User: The target is a putative pre-16S rRNA nuclease from the Patescibacteria group.

Target sequence: MNILGIDYGTKNIGLAINNDTEIAFPFRSISAGENAVEEIKDVCDEEMIDEIVLGMPTKMNRSQGTLAEEIKEFAEKLKEEINLPLEFEDELLSSEMTKKMMEDYSGKYDKDAVEAAVILQTFLDKNV

Starting antibody, heavy and light variable domains: VH: QVQLQQSGAELVKPGASVKLSCKASGYNFTLYDMYWVKQRPGQGLEWIGEIYPGDGETNFNEKFKSKATLTVDKSSSTAYMQLSSLTSEDSAVYYCTRGPQRPYWGQGTLVTVSA VL: DIQMTQSPASLSVSVGETVTITCRASENIIEFLAWYQQKQGKSPQLLVYAASKLLDGVPSRFSGSGSGTQYSLKINSLQSEDFGSYYCQHFLRNPWTFGGGTKLEIK

The two are predicted to dock like this:
Amino acid sequence: MNILGIDYGTKNIGLAINNDTEIAFPFRSISAGENAVEEIKDVCDEEMIDEIVLGMPTKMNRSQGTLAEEIKEFAEKLKEEINLPLEFEDELLSSEMTKKMMEDYSGKYDKDAVEAAVILQTFLDKNV
Amino acid sequence: QVQLQQSGAELVKPGASVKLSCKASGYNFTLYDMYWVKQRPGQGLEWIGEIYPGDGETNFNEKFKSKATLTVDKSSSTAYMQLSSLTSEDSAVYYCTRGPQRPYWGQGTLVTVSA
Amino acid sequence: DIQMTQSPASLSVSVGETVTITCRASENIIEFLAWYQQKQGKSPQLLVYAASKLLDGVPSRFSGSGSGTQYSLKINSLQSEDFGSYYCQHFLRNPWTFGGGTKLEIK
Repeated sequence: MNILGIDYGTKNIGLAINNDTEIAFPFRSISAGENAVEEIKDVCDEEMIDEIVLGMPTKMNRSQGTLAEEIKEFAEKLKEEINLPLEFEDELLSSEMTKKMMEDYSGKYDKDAVEAAVILQTFLDKNV
Repeated sequence: QVQLQQSGAELVKPGASVKLSCKASGYNFTLYDMYWVKQRPGQGLEWIGEIYPGDGETNFNEKFKSKATLTVDKSSSTAYMQLSSLTSEDSAVYYCTRGPQRPYWGQGTLVTVSA
Repeated sequence: DIQMTQSPASLSVSVGETVTITCRASENIIEFLAWYQQKQGKSPQLLVYAASKLLDGVPSRFSGSGSGTQYSLKINSLQSEDFGSYYCQHFLRNPWTFGGGTKLEIK
């Protein structure tokens, strides 16, 4: 099963893929602009993605921050245009784990792509 | 299907420059990094560097930072590598490859530096 | 830089034999490792990515394994088309580095 992990941001969107393994790999970041959904569709087609995992901030529980609302709106656009199963994954709260992954990948992968890999790895660990 | 078509063999003199091309097709050129790899005859493979066609950002192996210049032309889906101040050490086959985890490789371009 | 030490440098074997090629990284590469086959006059071809995932269309007699700093490519029941050079590569961070290669020759 090929799964795309997404870390949504207002300026940049991080992408990660697992390539049918239990390991999440940073892929790329793209600009959070009007072309973002189309570009993600292109990645999904090329990488033969079966499912999308989209990060959701955990500290935005019942109060629903503006970022969480943007993520939900983005998810609806993805569902309309890409027609793939989409699941939310609560974003990891531990900055220590993110720092360690950033150190392991340093000099090769941008921060947004690494954060997407953290989201995807969390999803993979729960389901295997 | 992904294809990377590289320019033809080059025979050049020491001190000159050469510009190699890699034309991509079958995928969205702007979303995938393009990498360049050097292989000297009978020797291993060396990563030269990469370019992201979406914004033109580059990363280099420090060994090649002053030797190679990477560019793209998004309208023609073509990546370029210019090699400068050529010496015999630069005689090699040069590959373009689209990554990151499941790379596709071009057929290679032979560069021969000869007086 | 992460150093990739590949062994053996060359190997002379017969069709039907089983071989193991090893690759040691100078530090933990967390399975960010690929194996390539290169036939004379051709570009490298990916066999294995993520240390153990066989690329679609690659014969099942190939298998990759390992973690941390130690990785292996195993070829069971060699066929005549398997002769050539093999390389490991890490893709964890800059610069990417390759193992020195293993030339697999018919005995």

Every structure here, and every effect described, is computed by modelling the complex and scoring its binding interface; none of it is measured. Residues are numbered sequentially along each chain. The first round makes two replacements in the light chain: lysine 53 to tyrosine, in CDR-L2, and arginine 93 to tyrosine, in CDR-L3. What do the old residues do, and how does the pair fare?

Advisor: Light Lys53 lies against the target's Asp20 and Thr21 and forms a salt bridge with Asp20. Light Arg93 is only loosely placed, near the target's Asp104, Tyr105, Ser106 and Lys108. Together, the replacements are predicted to be strongly harmful, so the working design stays as it is. Neither tyrosine settles into a reliable predicted position. Both changes remove a positive charge close to an acidic target residue, which may be part of the reason, but this round can't say which one matters more.

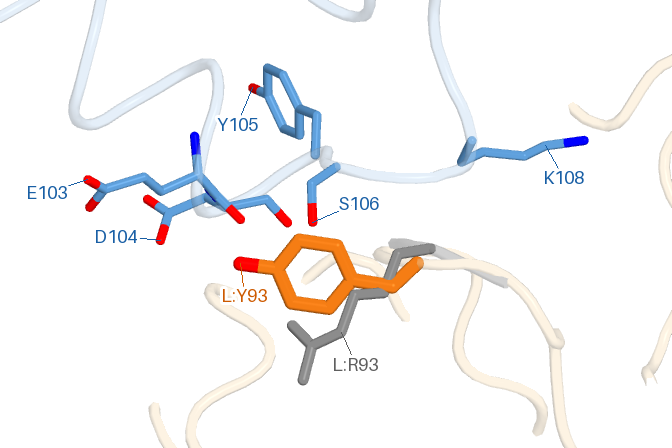
Light arginine 93 to tyrosine, with the old side chain gray, the new one orange and the target's Glu103, Asp104, Tyr105, Ser106 and Lys108 blue. The close-ups each come from a single predicted structure, whose polar contacts are dashed; the text counts only contacts that most of the models share.

User: Next is a single replacement in CDR-H1: heavy tyrosine 32 to lysine. The target has glutamates nearby, so what is at stake?

Advisor: Heavy Tyr32 sits in the middle of things. Its side chain rests on the target's Phe27, Glu46 and Glu47, and it hydrogen-bonds to Glu47. The calculation strongly disfavors lysine here, and the tyrosine is kept. The model finds no dependable placement for Lys32, even though its charge is opposite to that of the glutamates. A plausible reading is that lysine gives up the aromatic surface that tyrosine offers Phe27.

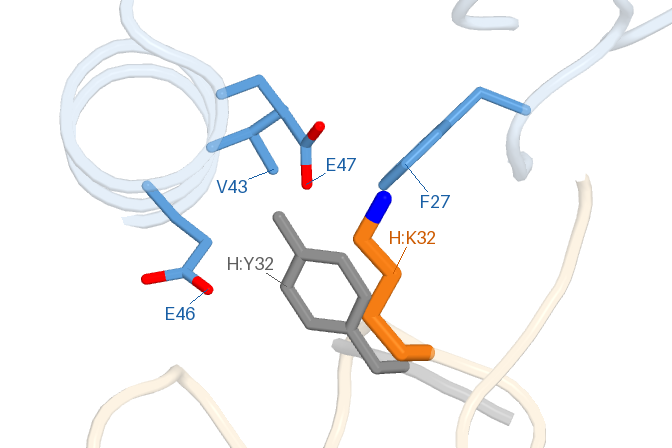
Heavy tyrosine 32 to lysine, laid onto the earlier design's pose, with the target's Phe27, Val43, Glu46 and Glu47.

User: The following round moves to CDR-H3, with heavy proline 100 to isoleucine. Both are nonpolar. Does the swap matter?

Advisor: Heavy Pro100 rests on the target's Phe27. By the score, the isoleucine version is plainly inferior, and proline stays. Ile100 makes no lasting contact with the target, and its neighbors rearrange. Heavy Gln101 leaves Phe25 for Asn19, heavy Tyr32 no longer rests on Glu47, and heavy Arg102 now lies against Glu47 and hydrogen-bonds to the backbone of Glu46. The new contacts evidently don't make up for the change. Isoleucine's different shape may fit poorly beside Phe27.

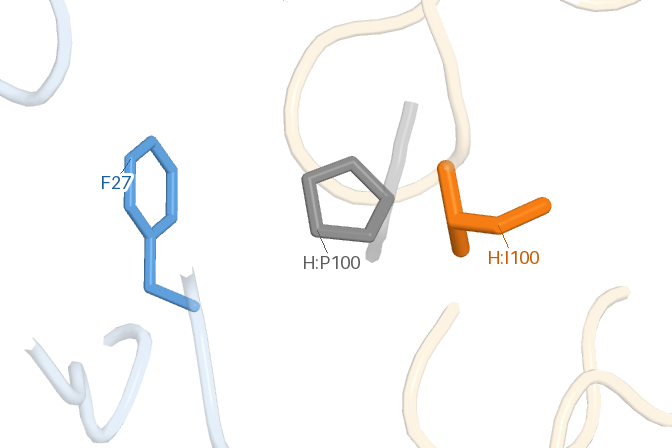
Heavy proline 100 to isoleucine, beside the target's Phe27.

User: Now two replacements at once, one on each chain: heavy tyrosine 52 to aspartate in CDR-H2, and light asparagine 94 to phenylalanine in CDR-L3.

Advisor: Heavy Tyr52 lies against the target's Arg28. Light Asn94 touches Lys108, and its side chain hydrogen-bonds to the backbone of Gly107. The pair is expected to help, and both replacements are carried forward. Asp52 forms a salt bridge with Arg28, while Phe94 keeps the contact with Lys108 but loses the hydrogen bond. Elsewhere, heavy Leu31 now packs against Arg28 and bonds to it through its own backbone, and heavy Asp33 pairs with Lys108. An acid facing an arginine is sensible chemistry, but the two changes came together, so neither can claim the gain.

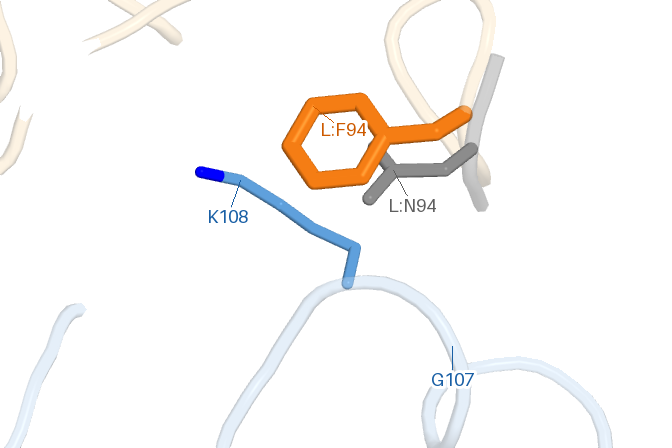
Light asparagine 94 to phenylalanine, with the target's Gly107 and Lys108.

User: With Asp52 and Phe94 in the working design, position 32 comes up again: heavy tyrosine 32 to arginine. Arginine is larger than lysine and can spread over a ring. Is that enough?

Advisor: The tyrosine still has the same partners, Phe27, Glu46 and Glu47, including its hydrogen bond to Glu47. Arginine is predicted to be severely damaging, and the working design is unchanged. This time the new residue does find partners: Arg32 rests on Phe27 and forms a salt bridge with Glu47. Heavy Arg98, however, no longer packs against Glu46. One possible reason is that another positive charge crowds the arginines already facing this acidic patch. The contacts alone don't account for so large a drop.

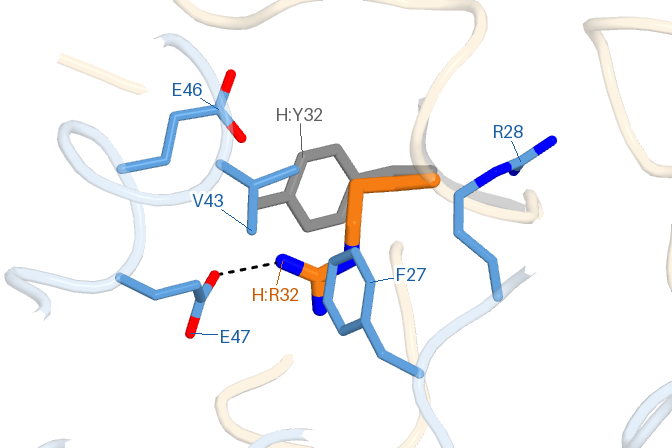
Heavy tyrosine 32 to arginine, with the target's Phe27, Arg28, Val43, Glu46 and Glu47.

User: Staying in CDR-H1, the next round is heavy asparagine 28 to aspartate. The two are almost the same size.

Advisor: Heavy Asn28 lies against the target's Asp42 and hydrogen-bonds to it. The replacement is strongly disfavored by the calculation, so asparagine remains. Asp28 still touches Asp42, but now two negative charges sit close together where there had been a hydrogen bond. Repulsion between them is the likely cause. Similar size doesn't help when the charge is wrong.

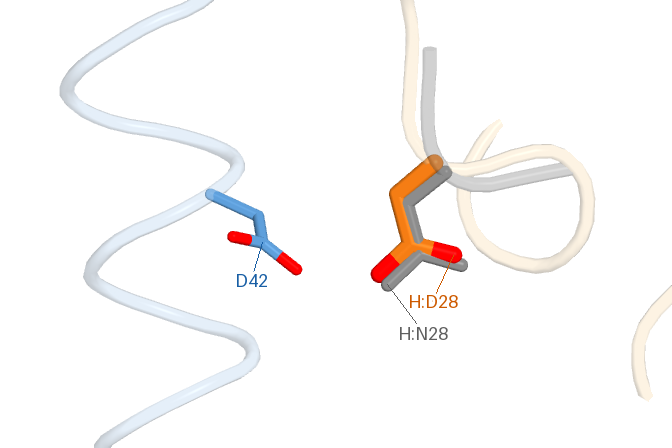
Heavy asparagine 28 to aspartate, beside the target's Asp42.

User: Another double replacement, in the two third CDR loops: heavy arginine 102 to glycine and light phenylalanine 91 to leucine.

Advisor: Heavy Arg102 forms a salt bridge with the target's Glu47. Light Phe91 packs on Phe25, and its backbone hydrogen-bonds to Tyr109. By the score, the double variant is far inferior, and neither replacement is kept. Neither new residue can be placed with confidence. Glycine has no side chain with which to answer Glu47, which probably hurts, but the share owed to leucine 91 is unknown.

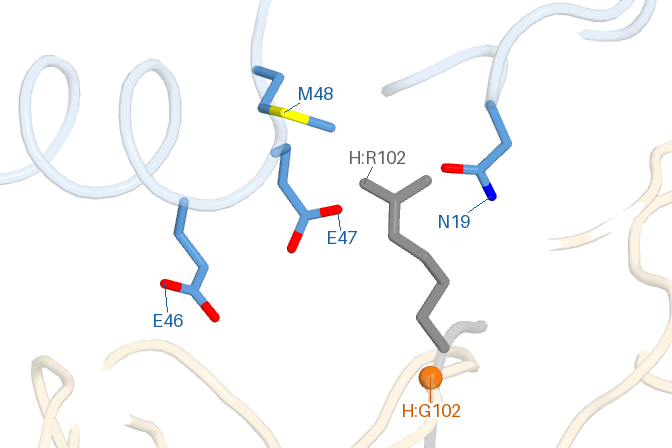
Heavy arginine 102 to glycine, with the target's Asn19, Glu46, Glu47 and Met48.

User: Light position 53 returns, alone this time: lysine 53 to serine.

Advisor: In the working design, light Lys53 packs on the target's Asp20 and Thr21, forms a salt bridge with Asp20, and hydrogen-bonds to that residue's backbone. Serine is expected to hurt, clearly though not drastically, and lysine stays. Ser53 manages a hydrogen bond to the backbone of Asn19, and heavy Gln101 picks up a contact with Ile17. Against that, light Phe32 no longer packs on Tyr109, and the backbone bond from light Phe91 to Tyr109 disappears. Serine is too short and carries no charge to pair with Asp20, which probably explains much of the loss.

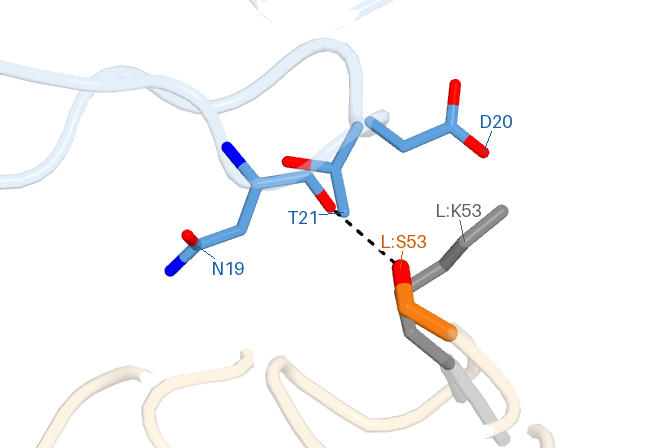
Light lysine 53 to serine, with the target's Asn19, Asp20 and Thr21.

User: Next, in CDR-L3, light tryptophan 96 to leucine. That removes a large aromatic side chain.

Advisor: Light Trp96 packs against the target's Lys108. Leucine is superior by the score, and it joins the working design. The smaller Leu96 still packs against Lys108. Heavy Gln101 gains a hydrogen bond to Asn19, while heavy Leu31 loses its packing on Arg28. Perhaps leucine simply fits with less bulk, but these modest changes in contact don't really explain the improvement.

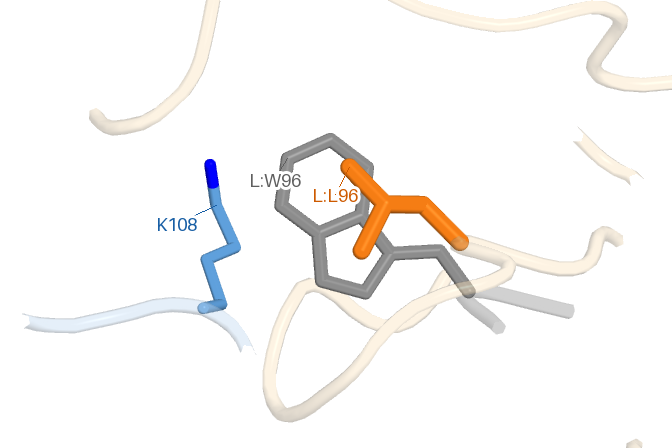
Light tryptophan 96 to leucine, beside the target's Lys108.

User: Back in CDR-H1, the round is heavy tyrosine 27 to proline, next to Asn28.

Advisor: Heavy Tyr27 is on the fringe, only grazing the target's Glu46. Even so, proline is predicted to be harmful, and the replacement is dropped. Pro27 grazes Glu46 in much the same way, so the differences lie around it. Heavy Asn28 trades its hydrogen bond with Asp42 for one with Glu46, heavy Asp33 gains a salt bridge with Arg28, and heavy Arg98 no longer packs on Glu46. Proline restricts the backbone, so it may be disturbing the loop that positions Asn28.

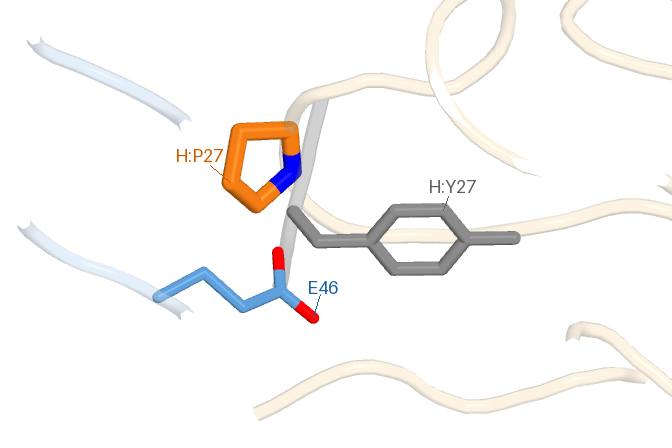
Heavy tyrosine 27 to proline, beside the target's Glu46.

User: Heavy position 52 gets its original residue back in the following round: aspartate 52 to tyrosine, with everything else in the working design kept.

Advisor: Heavy Asp52 holds the target's Arg28 through a salt bridge. Reverting it is predicted to be harmless: the two versions come out about level, and the working design keeps Asp52. Tyr52 packs on Arg28 instead, and heavy Asp33 now forms a salt bridge with that arginine. It seems either an acid or an aromatic ring can serve here. This also hints that Asp52 was not the main source of the earlier gain, though light position 96 has changed since then.

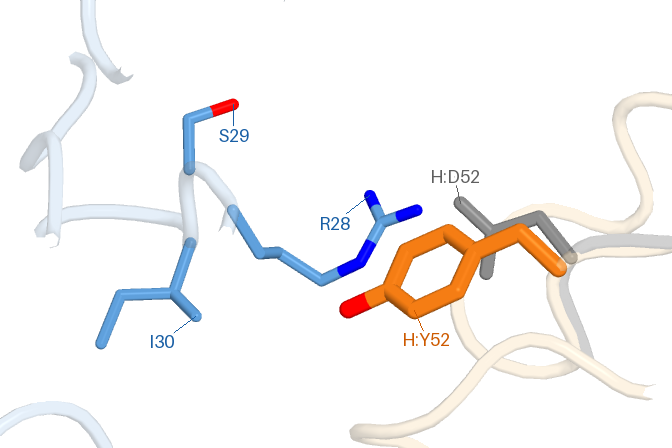
Heavy aspartate 52 to tyrosine, with the target's Arg28, Ser29 and Ile30.

User: Now CDR-L2, with light serine 52 to tyrosine. Could a larger side chain reach something new?

Advisor: Light Ser52 is at the edge of the interface, with only a faint contact to the target's Thr21. The replacement is tolerated, with no real change in the score, and it isn't adopted. Tyr52 finds no steady partner on the target, and heavy Gln101 loses its hydrogen bond to Asn19. The extra size and aromatic ring probably have little to rest on here.

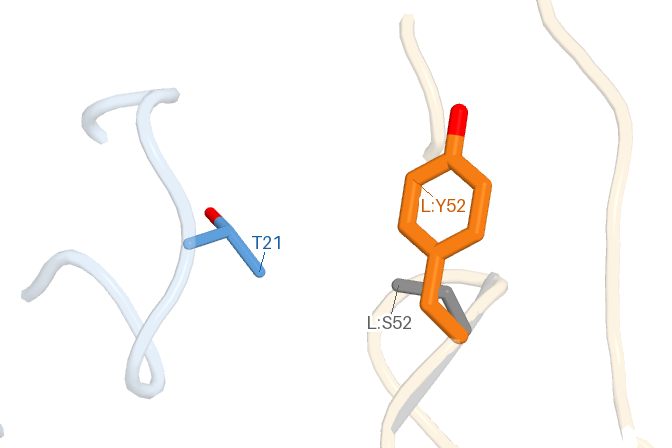
Light serine 52 to tyrosine, near the target's Thr21.

User: The next replacement is in CDR-H3: heavy arginine 98 to asparagine, which is polar but uncharged.

Advisor: Heavy Arg98 packs against the target's Glu46 and forms a salt bridge with it. Asparagine is predicted to be badly damaging, so the arginine is retained. Asn98 has no trustworthy position in the model. It is shorter and has no positive charge to offer Glu46, which is the likeliest reason for the drop.

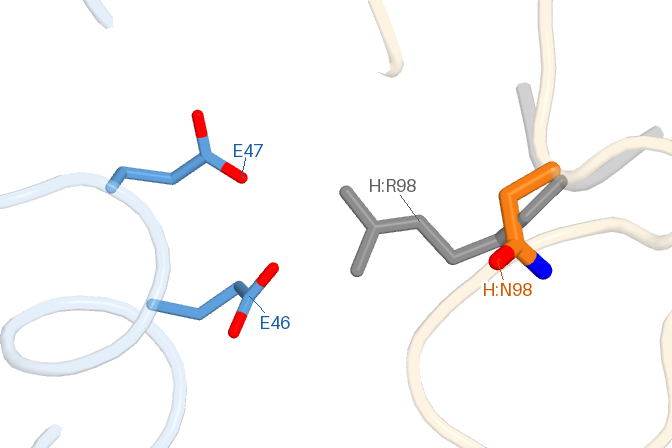
Heavy arginine 98 to asparagine, laid onto the earlier design's pose, with the target's Glu46 and Glu47.

User: A subtler one in CDR-L3: light leucine 92 to isoleucine. The atoms are the same, only branched differently.

Advisor: Light Leu92 packs against the target's Tyr105. The calculation favors isoleucine, and it is carried forward. Ile92 keeps the contact with Tyr105. Around it, light Arg93 now packs on Asp104 and Tyr105, and heavy Leu31 packs on Arg28, while light Phe32 gives up Pro26. The new branching may help the loop bring Arg93 closer, though that is only a guess from the altered contacts.

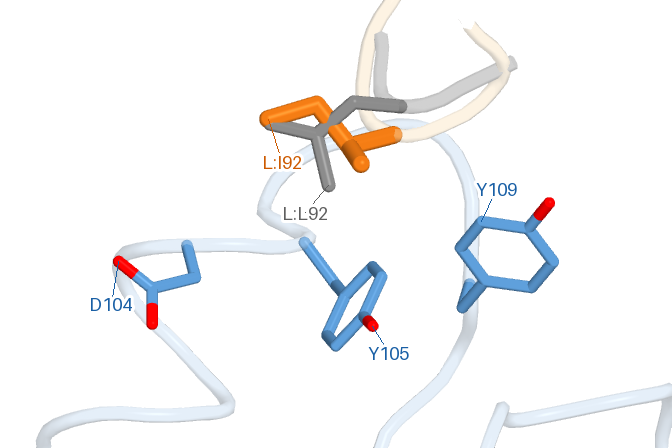
Light leucine 92 to isoleucine, with the target's Asp104, Tyr105 and Tyr109.

User: Next comes a pair: heavy glutamate 50 to tyrosine in CDR-H2, and light phenylalanine 91 to methionine in CDR-L3.

Advisor: Heavy Glu50 packs against the target's Lys108 and forms a salt bridge with it. Light Phe91 hydrogen-bonds to Tyr109 through its backbone. The pair is expected to hurt badly, and neither replacement is kept. Neither new residue holds a steady contact. Heavy Asp33 also loses its salt bridge with Lys108, heavy Gln101 its packing on Phe27, and light Phe32 its packing on Tyr109. Losing the negative charge opposite Lys108 is a likely contributor, but methionine 91 may share the blame.

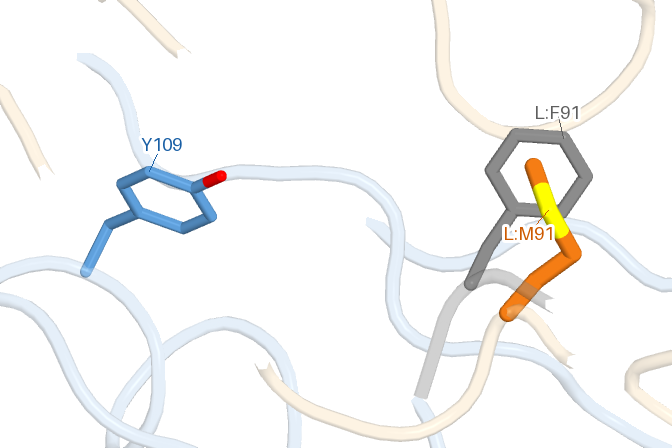
Light phenylalanine 91 to methionine, beside the target's Tyr109.

User: That was the last round. Which design comes out on top?

Advisor: The best is the working design as it stands after light Ile92 came in. It differs from the start by heavy Asp52 and light Ile92, Phe94 and Leu96, and it is predicted to be far better than the starting antibody.

Final design: VH: QVQLQQSGAELVKPGASVKLSCKASGYNFTLYDMYWVKQRPGQGLEWIGEIDPGDGETNFNEKFKSKATLTVDKSSSTAYMQLSSLTSEDSAVYYCTRGPQRPYWGQGTLVTVSA VL: DIQMTQSPASLSVSVGETVTITCRASENIIEFLAWYQQKQGKSPQLLVYAASKLLDGVPSRFSGSGSGTQYSLKINSLQSEDFGSYYCQHFIRFPLTFGGGTKLEIK

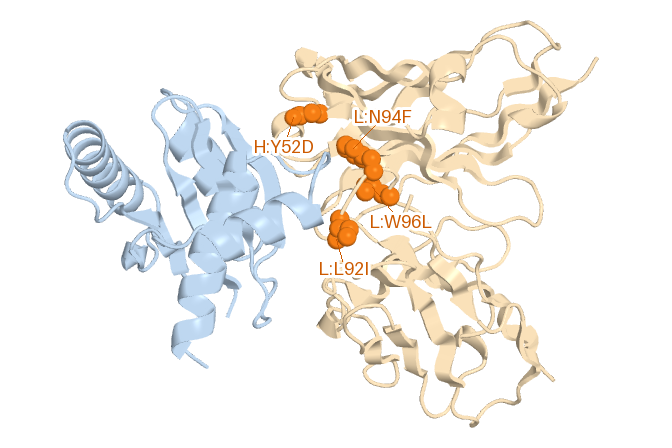
The whole final complex, with the target pale blue, the binder pale orange and the side chains that differ from the start shown as orange spheres.

User: What, then, does this target want from a binder?

Advisor: The predictions favor matching its charges, patch by patch. The target's Glu46 and Glu47 call for positive side chains from CDR-H3. Heavy Arg98 has the clearest support; Arg102 is probably needed too, though it was tested only alongside another change. Between them, heavy Tyr32 should stay aromatic and uncharged, since both lysine and arginine fare very badly. Beside Asp42, heavy Asn28 suits a neutral, hydrogen-bonding role, and an acid there should be avoided.

On the light chain, Lys53 should remain long and positive to reach Asp20. Lys108 appears to want an acid, heavy Glu50, with nonpolar contact from light Phe94 and Leu96, although the evidence for Glu50 and Phe94 comes from paired changes. Arg28 is more forgiving, accepting either aspartate or tyrosine at heavy 52.

Shape matters as well. Heavy Pro100 is better than isoleucine, proline is unwelcome at heavy 27, and isoleucine is preferred at light 92. Light Phe91 is best left alone, with some doubt, because both attempts to replace it came with a second change. Light 52, at the rim, offers little to gain from a larger side chain.